A phenylalanine, flanked by leucines and an isoleucine, marked a largely nonpolar site on the target, a DUF3782 domain-containing protein from Candidatus Marsarchaeota. The starting design was a helical minibinder of 75 residues. All structures and binding effects here were predicted by computer, and none was measured in a laboratory.

Target sequence: MSLAEKLIEELEKSPELAERFKKIIQSAALDAIATEQRLLRSDFNRLLEEMKKIAQEQTKLRVDFTKIVEEQKSLREDFNKLREDFNKMLLEISELKKGYGRLERRIESTFNAMISGLTDLSKYAGLTLEDFTRKILENYLKGMGVLPSDRSLRSETIDSEQIDIFCEDPAIVGEVTAYAESTKEAEKLLKKASVVRQKLGKEPKKYLLVMTTNKQVYKDIQKISEENEIELIVGRVV

Starting binder: MSREFIEEIFSEEEMDEIVDEFEERMGEELDEEEREFVLGMYAFASMFGFDREIAASSYDFFREVLEEFRRRRRR

Backbone model:
């Protein structure tokens, strides 16, 4: 007879022993159930904590995604503006190229006009540029009362200095240039005026006639002319 | 003197006025070459800052130059 069969027989004989055995088993079962319930509650709490972490990460990712979309939109807008600015700059470069072409033609035209005019004056009238200009200035000064009607302007050489425009009484000195690249033309006139002053013993009236110059040189020559009492006559400022 | 150059300095109206005034003072008409030569002299004066009124004060001189142009052209 097995040990298990003997145990069953003894329990069937004694109600008191059966009740004690029942209480032991019920107590062990209740302890096992309590242990399982505690473990399930712990697992459930861990699961809840993990779900909260996932929910927080999902919220953070959604915020980050929204930021990325907004940044992509902003970058796209900036790129379109940069492209528009670049296209505007290309148009401005094209207009500058056209402007350079116009300026180059104007410079060539001015140079050709100077050559043509010098040729015409020499060929058909036997005049230099200085001769023509001197005579016009002479008539202008007579009209203003600066030069008496019985006086004239002429070219003269004094102490090896070639003077384009000269009168002794009233004392007048002038310089004629087709193109002034610097203030040197005013300086030449002042040197010639000094030579004339030494010879005549009086300060001459000074005239500087410039056919063409640029804006920067014009400002510099104008300043020197004002400082030294030079009458500046300029045809074209380019 | 280049016609294009003269046109850069003077309008068509200004050119006509210059020639008309010059012809009136001379008492005779200018041919096309003479008109262009006269306009060239005024353009040169303008290139040195002598405006049309100032250049007109040189009429006797411009006429002398024109007469020399006439003489040399016939040779």

That phenylalanine was the target's Phe132, and the binder's third and fourth helices closed around it. Below, residues numbered up to 75 belong to the binder, and those above 100 to the target. Each mutant was built on the running best and compared with it.

## Mutant 1: positions 54 and 69

With glutamate in place of Ile54 and tryptophan in place of Phe69, the design ranked lower, so the start remained the running best. Both original residues, on helix 4, had rested against target tyrosines: Ile54 against Tyr140, and Phe69 against Tyr124. The mutant had no reliable modelled pose, leaving it unclear whether the charge or the larger ring was responsible.

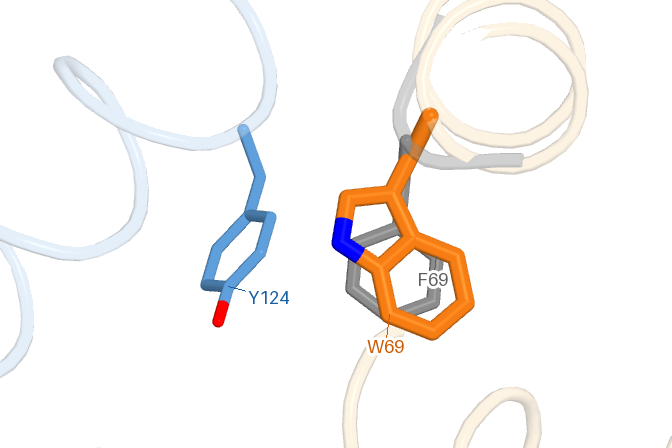
Tryptophan in place of Phe69 near Tyr124, overlaid on the earlier pose, with the old side chain gray, the new one orange and target residues blue. The close-ups each come from a single predicted structure, whose polar contacts are dashed; some don't hold up in repeat predictions, and the text doesn't count them.

## Mutant 2: positions 44 and 58

Tyrosine in place of Phe44 and glutamine in place of Ser58 were expected to enhance affinity, and this became the running best. On helix 3, the new ring kept Leu129, Phe132 and Met211, traded Gly117 and Leu121 for Met114, Leu118 and Ile136, and formed a hydrogen bond to Thr133. Gln58, on helix 4, kept serine's hydrogen bond to Asn139 and reached the backbone of Ile136 with another. Either mutation may have helped by pairing a polar group amid nonpolar packing.

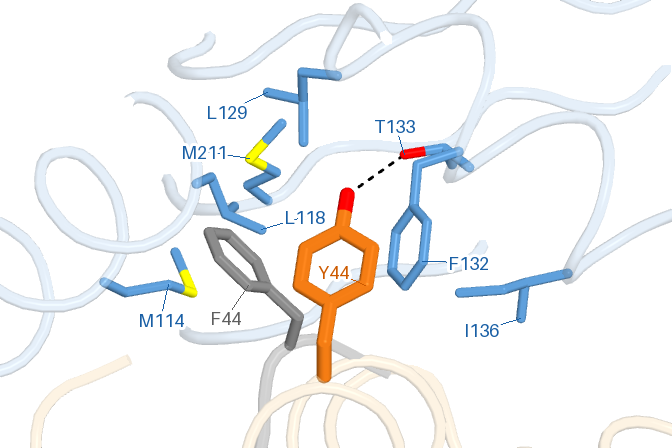
Tyrosine in place of Phe44, with target Met114, Phe132, Thr133 and Ile136.

## Mutant 3: positions 54 and 68

Alanine in place of Ile54, together with lysine in place of Glu68, ranked higher and was carried forward. Position 54 still touched Tyr140, and position 68, further along helix 4, still touched Ala125. Alanine suits helices well, but the unchanged partners did not explain the gain.

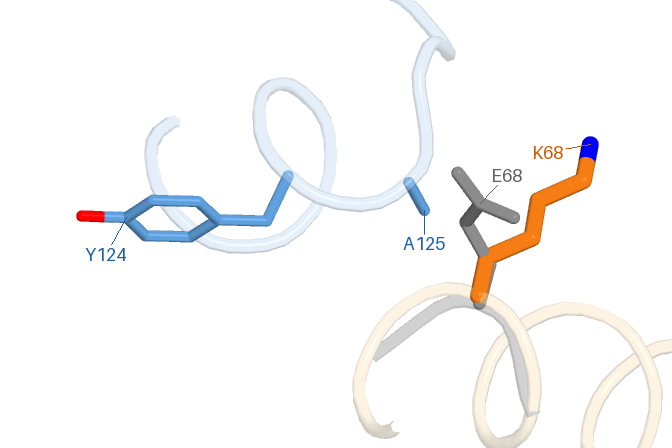
Lysine in place of Glu68, beside target Tyr124 and Ala125.

## Mutant 4: positions 47 and 61

Histidine in place of Met47 and lysine in place of Phe61 were expected to reduce affinity greatly. Met47, on helix 3, had lain against Met114 and Gly235, and Phe61, on helix 4, against Leu127, Phe132, Lys135 and Ile136. No dependable pose emerged, though both mutations plausibly made nonpolar contacts too polar.

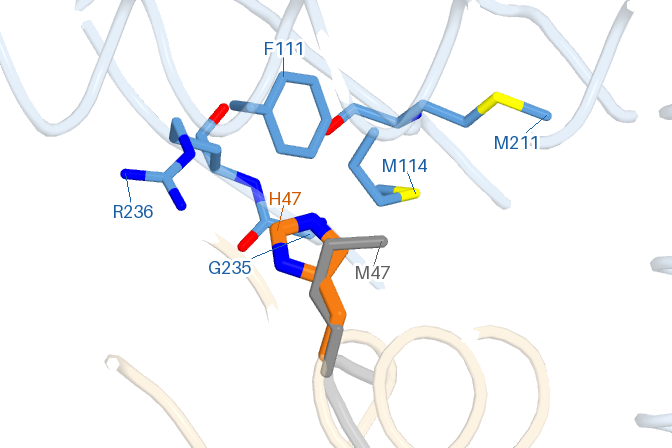
Histidine in place of Met47, overlaid on the earlier pose near target Met114, Met211 and Gly235.

## Mutant 5: positions 48 and 57

The design with leucine in place of Phe48 and phenylalanine in place of Ser57 ranked far higher and became the running best. At the end of helix 3, Phe48 had touched Met211, Ile233 and Gly235, whereas leucine kept Met211 and settled against Thr133 and Ile136. Ser57, on helix 4, had only grazed Asn139 and Tyr140, but the new ring covered Tyr140, Gly143 and Met144. Glycine has no side chain, which probably let the ring lie close. The binder's Phe50 also gained Leu209. How the two mutations shared the benefit was unresolved.

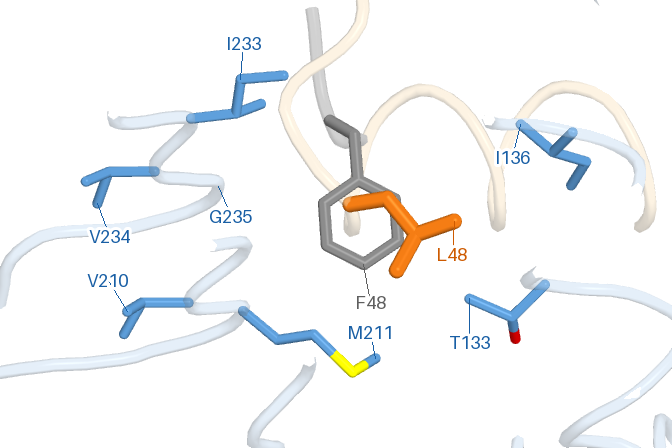
Leucine in place of Phe48, with target Thr133, Ile136, Met211 and Ile233.

## Mutant 6: positions 5 and 44

Glutamine in place of Phe5 and lysine in place of Tyr44 ranked far lower. On helix 1, position 5 lost its contact with Met114. Lys44 formed hydrogen bonds to the backbone of Gly117 and Leu118 and touched Leu121 and Phe132, but gave up Thr133 and much of tyrosine's packing. Those bonds probably could not repay the cost of a charge in such oily surroundings.

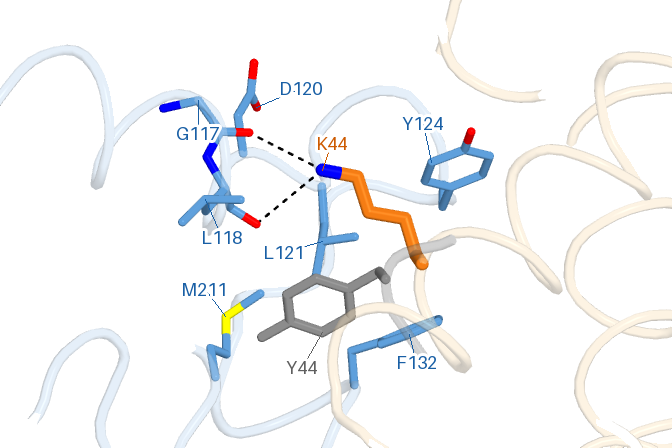
Lysine in place of Tyr44, with target Gly117, Leu118, Leu121 and Phe132.

## Mutant 7: positions 5 and 8

Tyrosine in place of Phe5 and phenylalanine in place of Glu8 left the ranking about level, and neither was kept. Tyr5 touched Met114 as before, while Phe8 packed against Thr110, which glutamate had only brushed. Extra contact along helix 1 brought no evident reward.

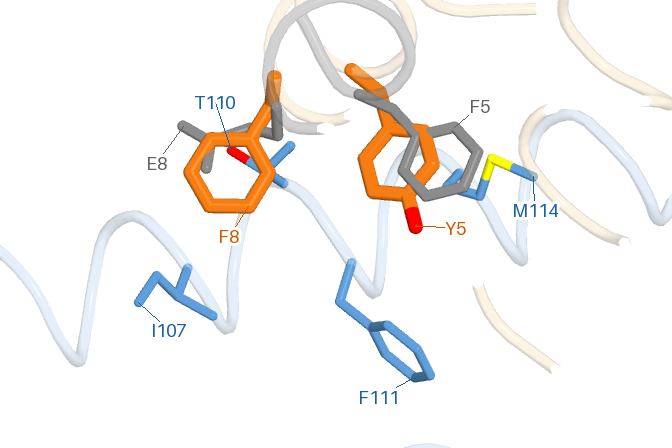
Tyrosine in place of Phe5 and phenylalanine in place of Glu8, near target Thr110 and Met114.

## Mutant 8: positions 5 and 44

Tyrosine in place of Phe5, now with phenylalanine in place of Tyr44, was expected to reduce affinity. Tyr5 kept Met114 and added Ala113. Phe44 retained most of the packing but lost Leu129 and Thr133, including the hydrogen bond. Since Tyr5 had seemed harmless in the previous mutant, the missing hydroxyl at 44 was the likelier cause.

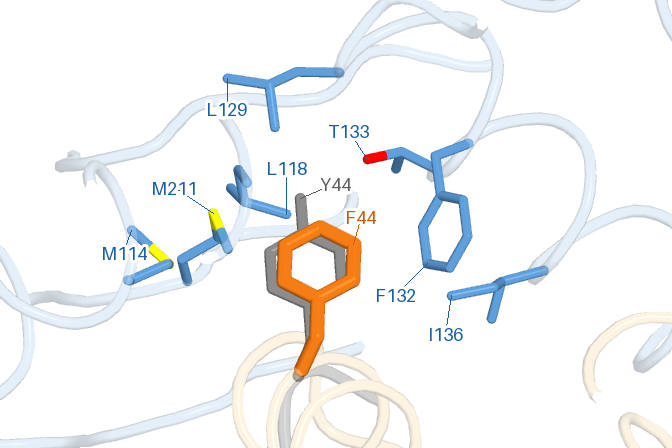
Phenylalanine in place of Tyr44, with target Leu118, Leu129, Phe132 and Thr133.

## Mutant 9: positions 44 and 71

Pairing phenylalanine in place of Tyr44 with glutamate in place of Arg71 ranked lower. Position 71, on helix 4, had no lasting target contact in either form. Phe44 exchanged Met114 and Leu118 for Leu121 and again lacked the bond to Thr133, strengthening the inference that the hydroxyl mattered.

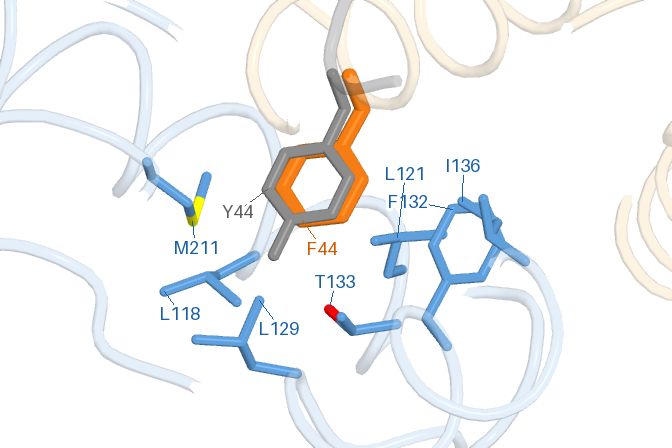
Phenylalanine in place of Tyr44, with target Leu121, Phe132, Thr133 and Ile136.

## Mutant 10: positions 48 and 61

A large reduction in affinity was expected from methionine in place of Leu48 and aspartate in place of Phe61. Leu48 had fitted against Thr133, Ile136 and Met211, and Phe61 against Leu127, Phe132 and Lys135. The mutant could not be placed with confidence. Methionine preserved nonpolar character, so the short, charged aspartate was the stronger suspect.

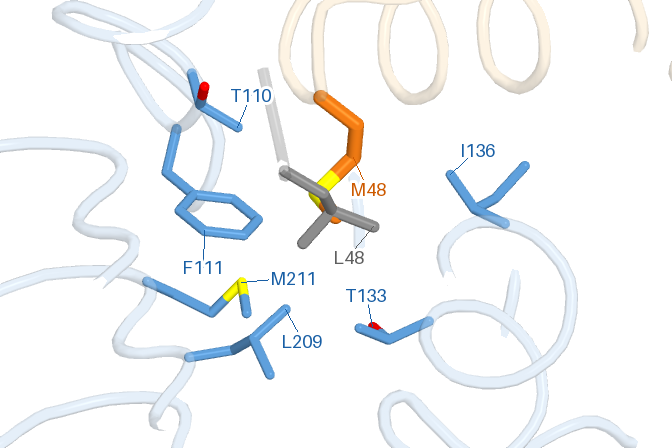
Methionine in place of Leu48, near target Thr133, Ile136 and Met211.

## Mutant 11: positions 57 and 61

With tyrosine in place of Phe57 and serine in place of Phe61, the design ranked lower. Tyr57 held Tyr140 and Gly143 but lost Met144. Ser61 kept Lys135 and formed a hydrogen bond to Asn139, yet left Leu127 and Phe132. The new bond apparently did not offset the lost packing.

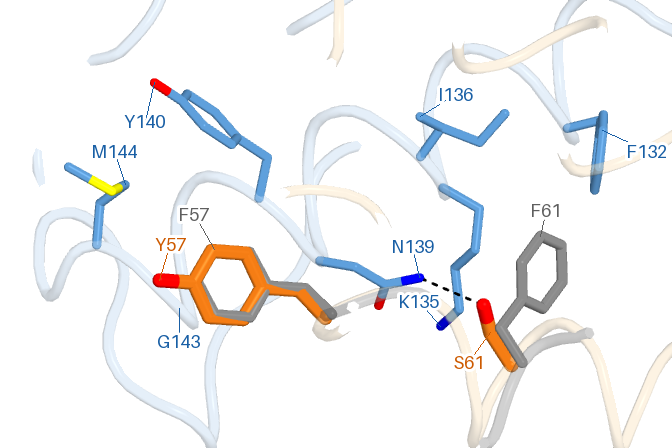
Tyrosine in place of Phe57 and serine in place of Phe61, with target Phe132, Asn139, Tyr140 and Met144.

## Mutant 12: positions 61 and 73

Tryptophan in place of Phe61 and isoleucine in place of Arg73 were expected to reduce affinity. Trp61 met the same partners as phenylalanine. Position 73, near the end of helix 4, lost a faint touch on Tyr124, and the binder's Lys68 slipped off Ala125. The bulkier ring may have nudged the helix, but the contacts gave no clear answer.

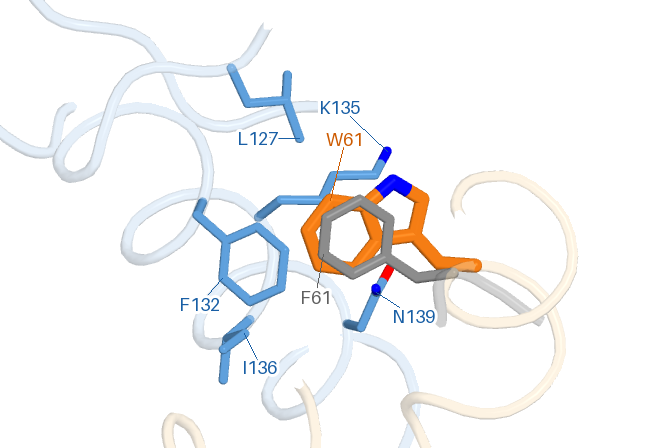
Tryptophan in place of Phe61, with target Leu127, Phe132 and Lys135.

## Mutant 13: positions 48 and 61

Valine in place of Leu48 and asparagine in place of Phe61 ranked far lower. The shorter valine only skimmed its surroundings. Asn61 abandoned phenylalanine's partners for Asn139, and the binder's Gln58 lost its hydrogen bond to that residue. Two nonpolar patches were probably left underfilled at once.

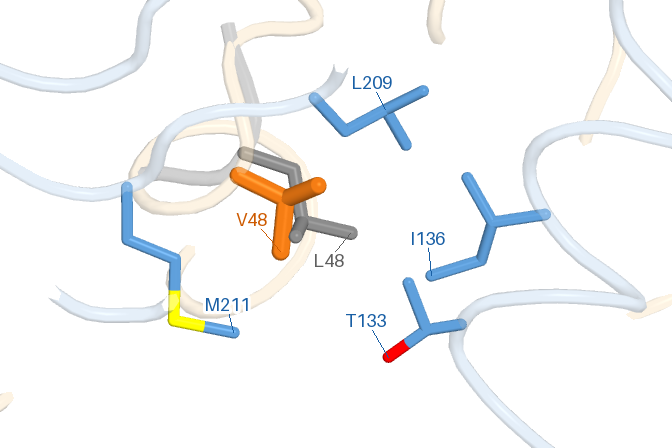
Valine in place of Leu48, near target Thr133, Ile136, Leu209 and Met211.

## Mutant 14: positions 44 and 46

Leucine in place of Tyr44, with asparagine in place of Ser46, was expected to reduce affinity. Position 46, on helix 3, hardly reached Gly235 either way. Leu44 touched only Gly117, Leu121 and Phe132, and it could not bond to Thr133. Nonpolar character alone seemed insufficient without tyrosine's reach and hydroxyl.

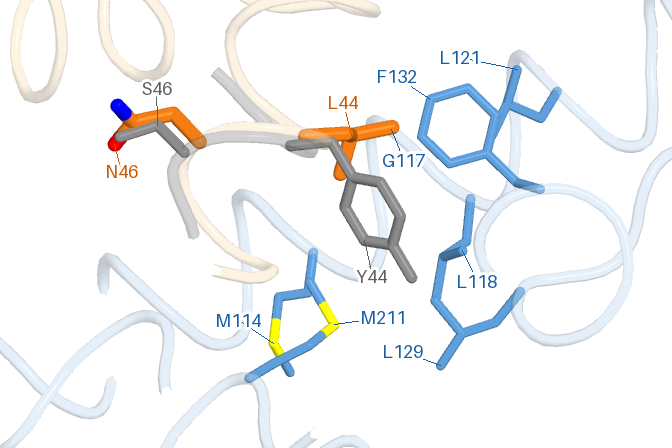
Leucine in place of Tyr44 and asparagine in place of Ser46, with target Gly117, Leu121 and Phe132.

## Mutant 15: positions 44 and 61

The mutant with valine in place of Tyr44 and valine in place of Phe61 ranked far lower. Both rings had packed against Phe132, and without them no trustworthy pose was found. Valine is small and a poor helix former, so lost packing or weakened helices could have contributed.

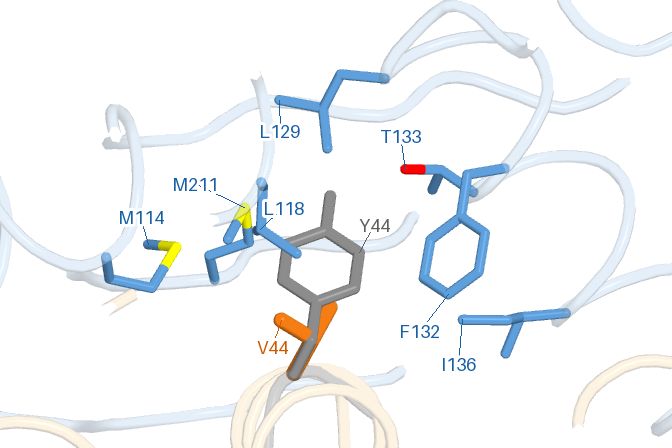
Valine in place of Tyr44, overlaid on the earlier pose near target Leu118, Phe132 and Thr133.

## Mutant 16: positions 48 and 50

Isoleucine in place of Leu48 and tyrosine in place of Phe50 were expected to reduce affinity sharply. Ile48 kept Thr133 and Ile136 but lost Met211. From the loop between helices 3 and 4, Phe50 had nestled among Ile136, Leu137, Tyr140, Leu209 and Ile233, whereas Tyr50 made no stable contact. That pocket perhaps had no room or partner for a hydroxyl. A new salt bridge from Glu8 to Arg236 and a backbone hydrogen bond from Met47 to Gly235 did not rescue the design.

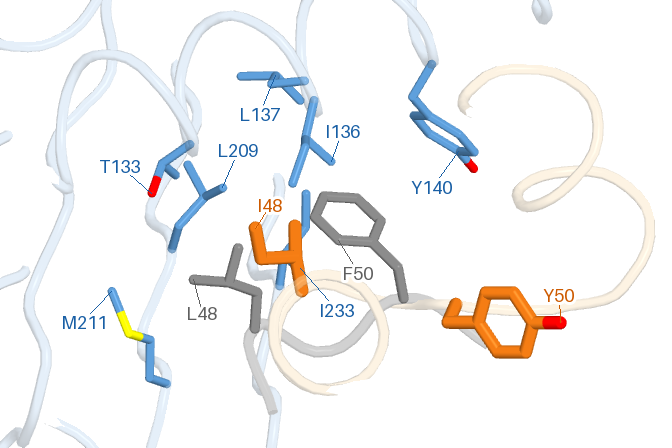
Isoleucine in place of Leu48 and tyrosine in place of Phe50, with target Ile136, Leu137, Leu209 and Ile233.

## The overall best

Mutant 5 finished on top, ranking far higher than the start, with a confidently predicted interface. It carried Tyr44, Leu48, Ala54, Phe57, Gln58 and Lys68.

Final binder: MSREFIEEIFSEEEMDEIVDEFEERMGEELDEEEREFVLGMYAYASMLGFDREAAAFQYDFFREVLEKFRRRRRR

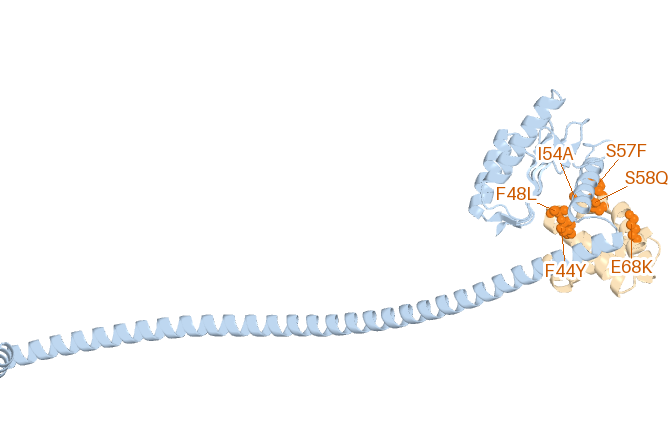
The final complex, with the target pale blue, the binder pale orange and side chains that differ from the start as orange spheres.

## What the target wanted

The predictions favored a close nonpolar fit around the target's Phe132 and Ile136, with a few well-placed hydrogen bonds. The best-supported choice was tyrosine at binder position 44, filling its pocket and bonding to Thr133. They also favored leucine at 48, phenylalanine at 50 against Leu137 and Ile233, phenylalanine at 57 over Gly143 and Met144, glutamine at 58 for Asn139, and phenylalanine at 61 against Leu127 and Phe132. Because mutations came in pairs, these preferences were less certain individually.

The predictions disfavored charged or smaller side chains at 44 and 61, valine or isoleucine at 48, and an added hydroxyl at 50 or 57. Even tryptophan at 61 brought no advantage in the pairing tried. New polar contacts did not make up for lost packing at the center of the site.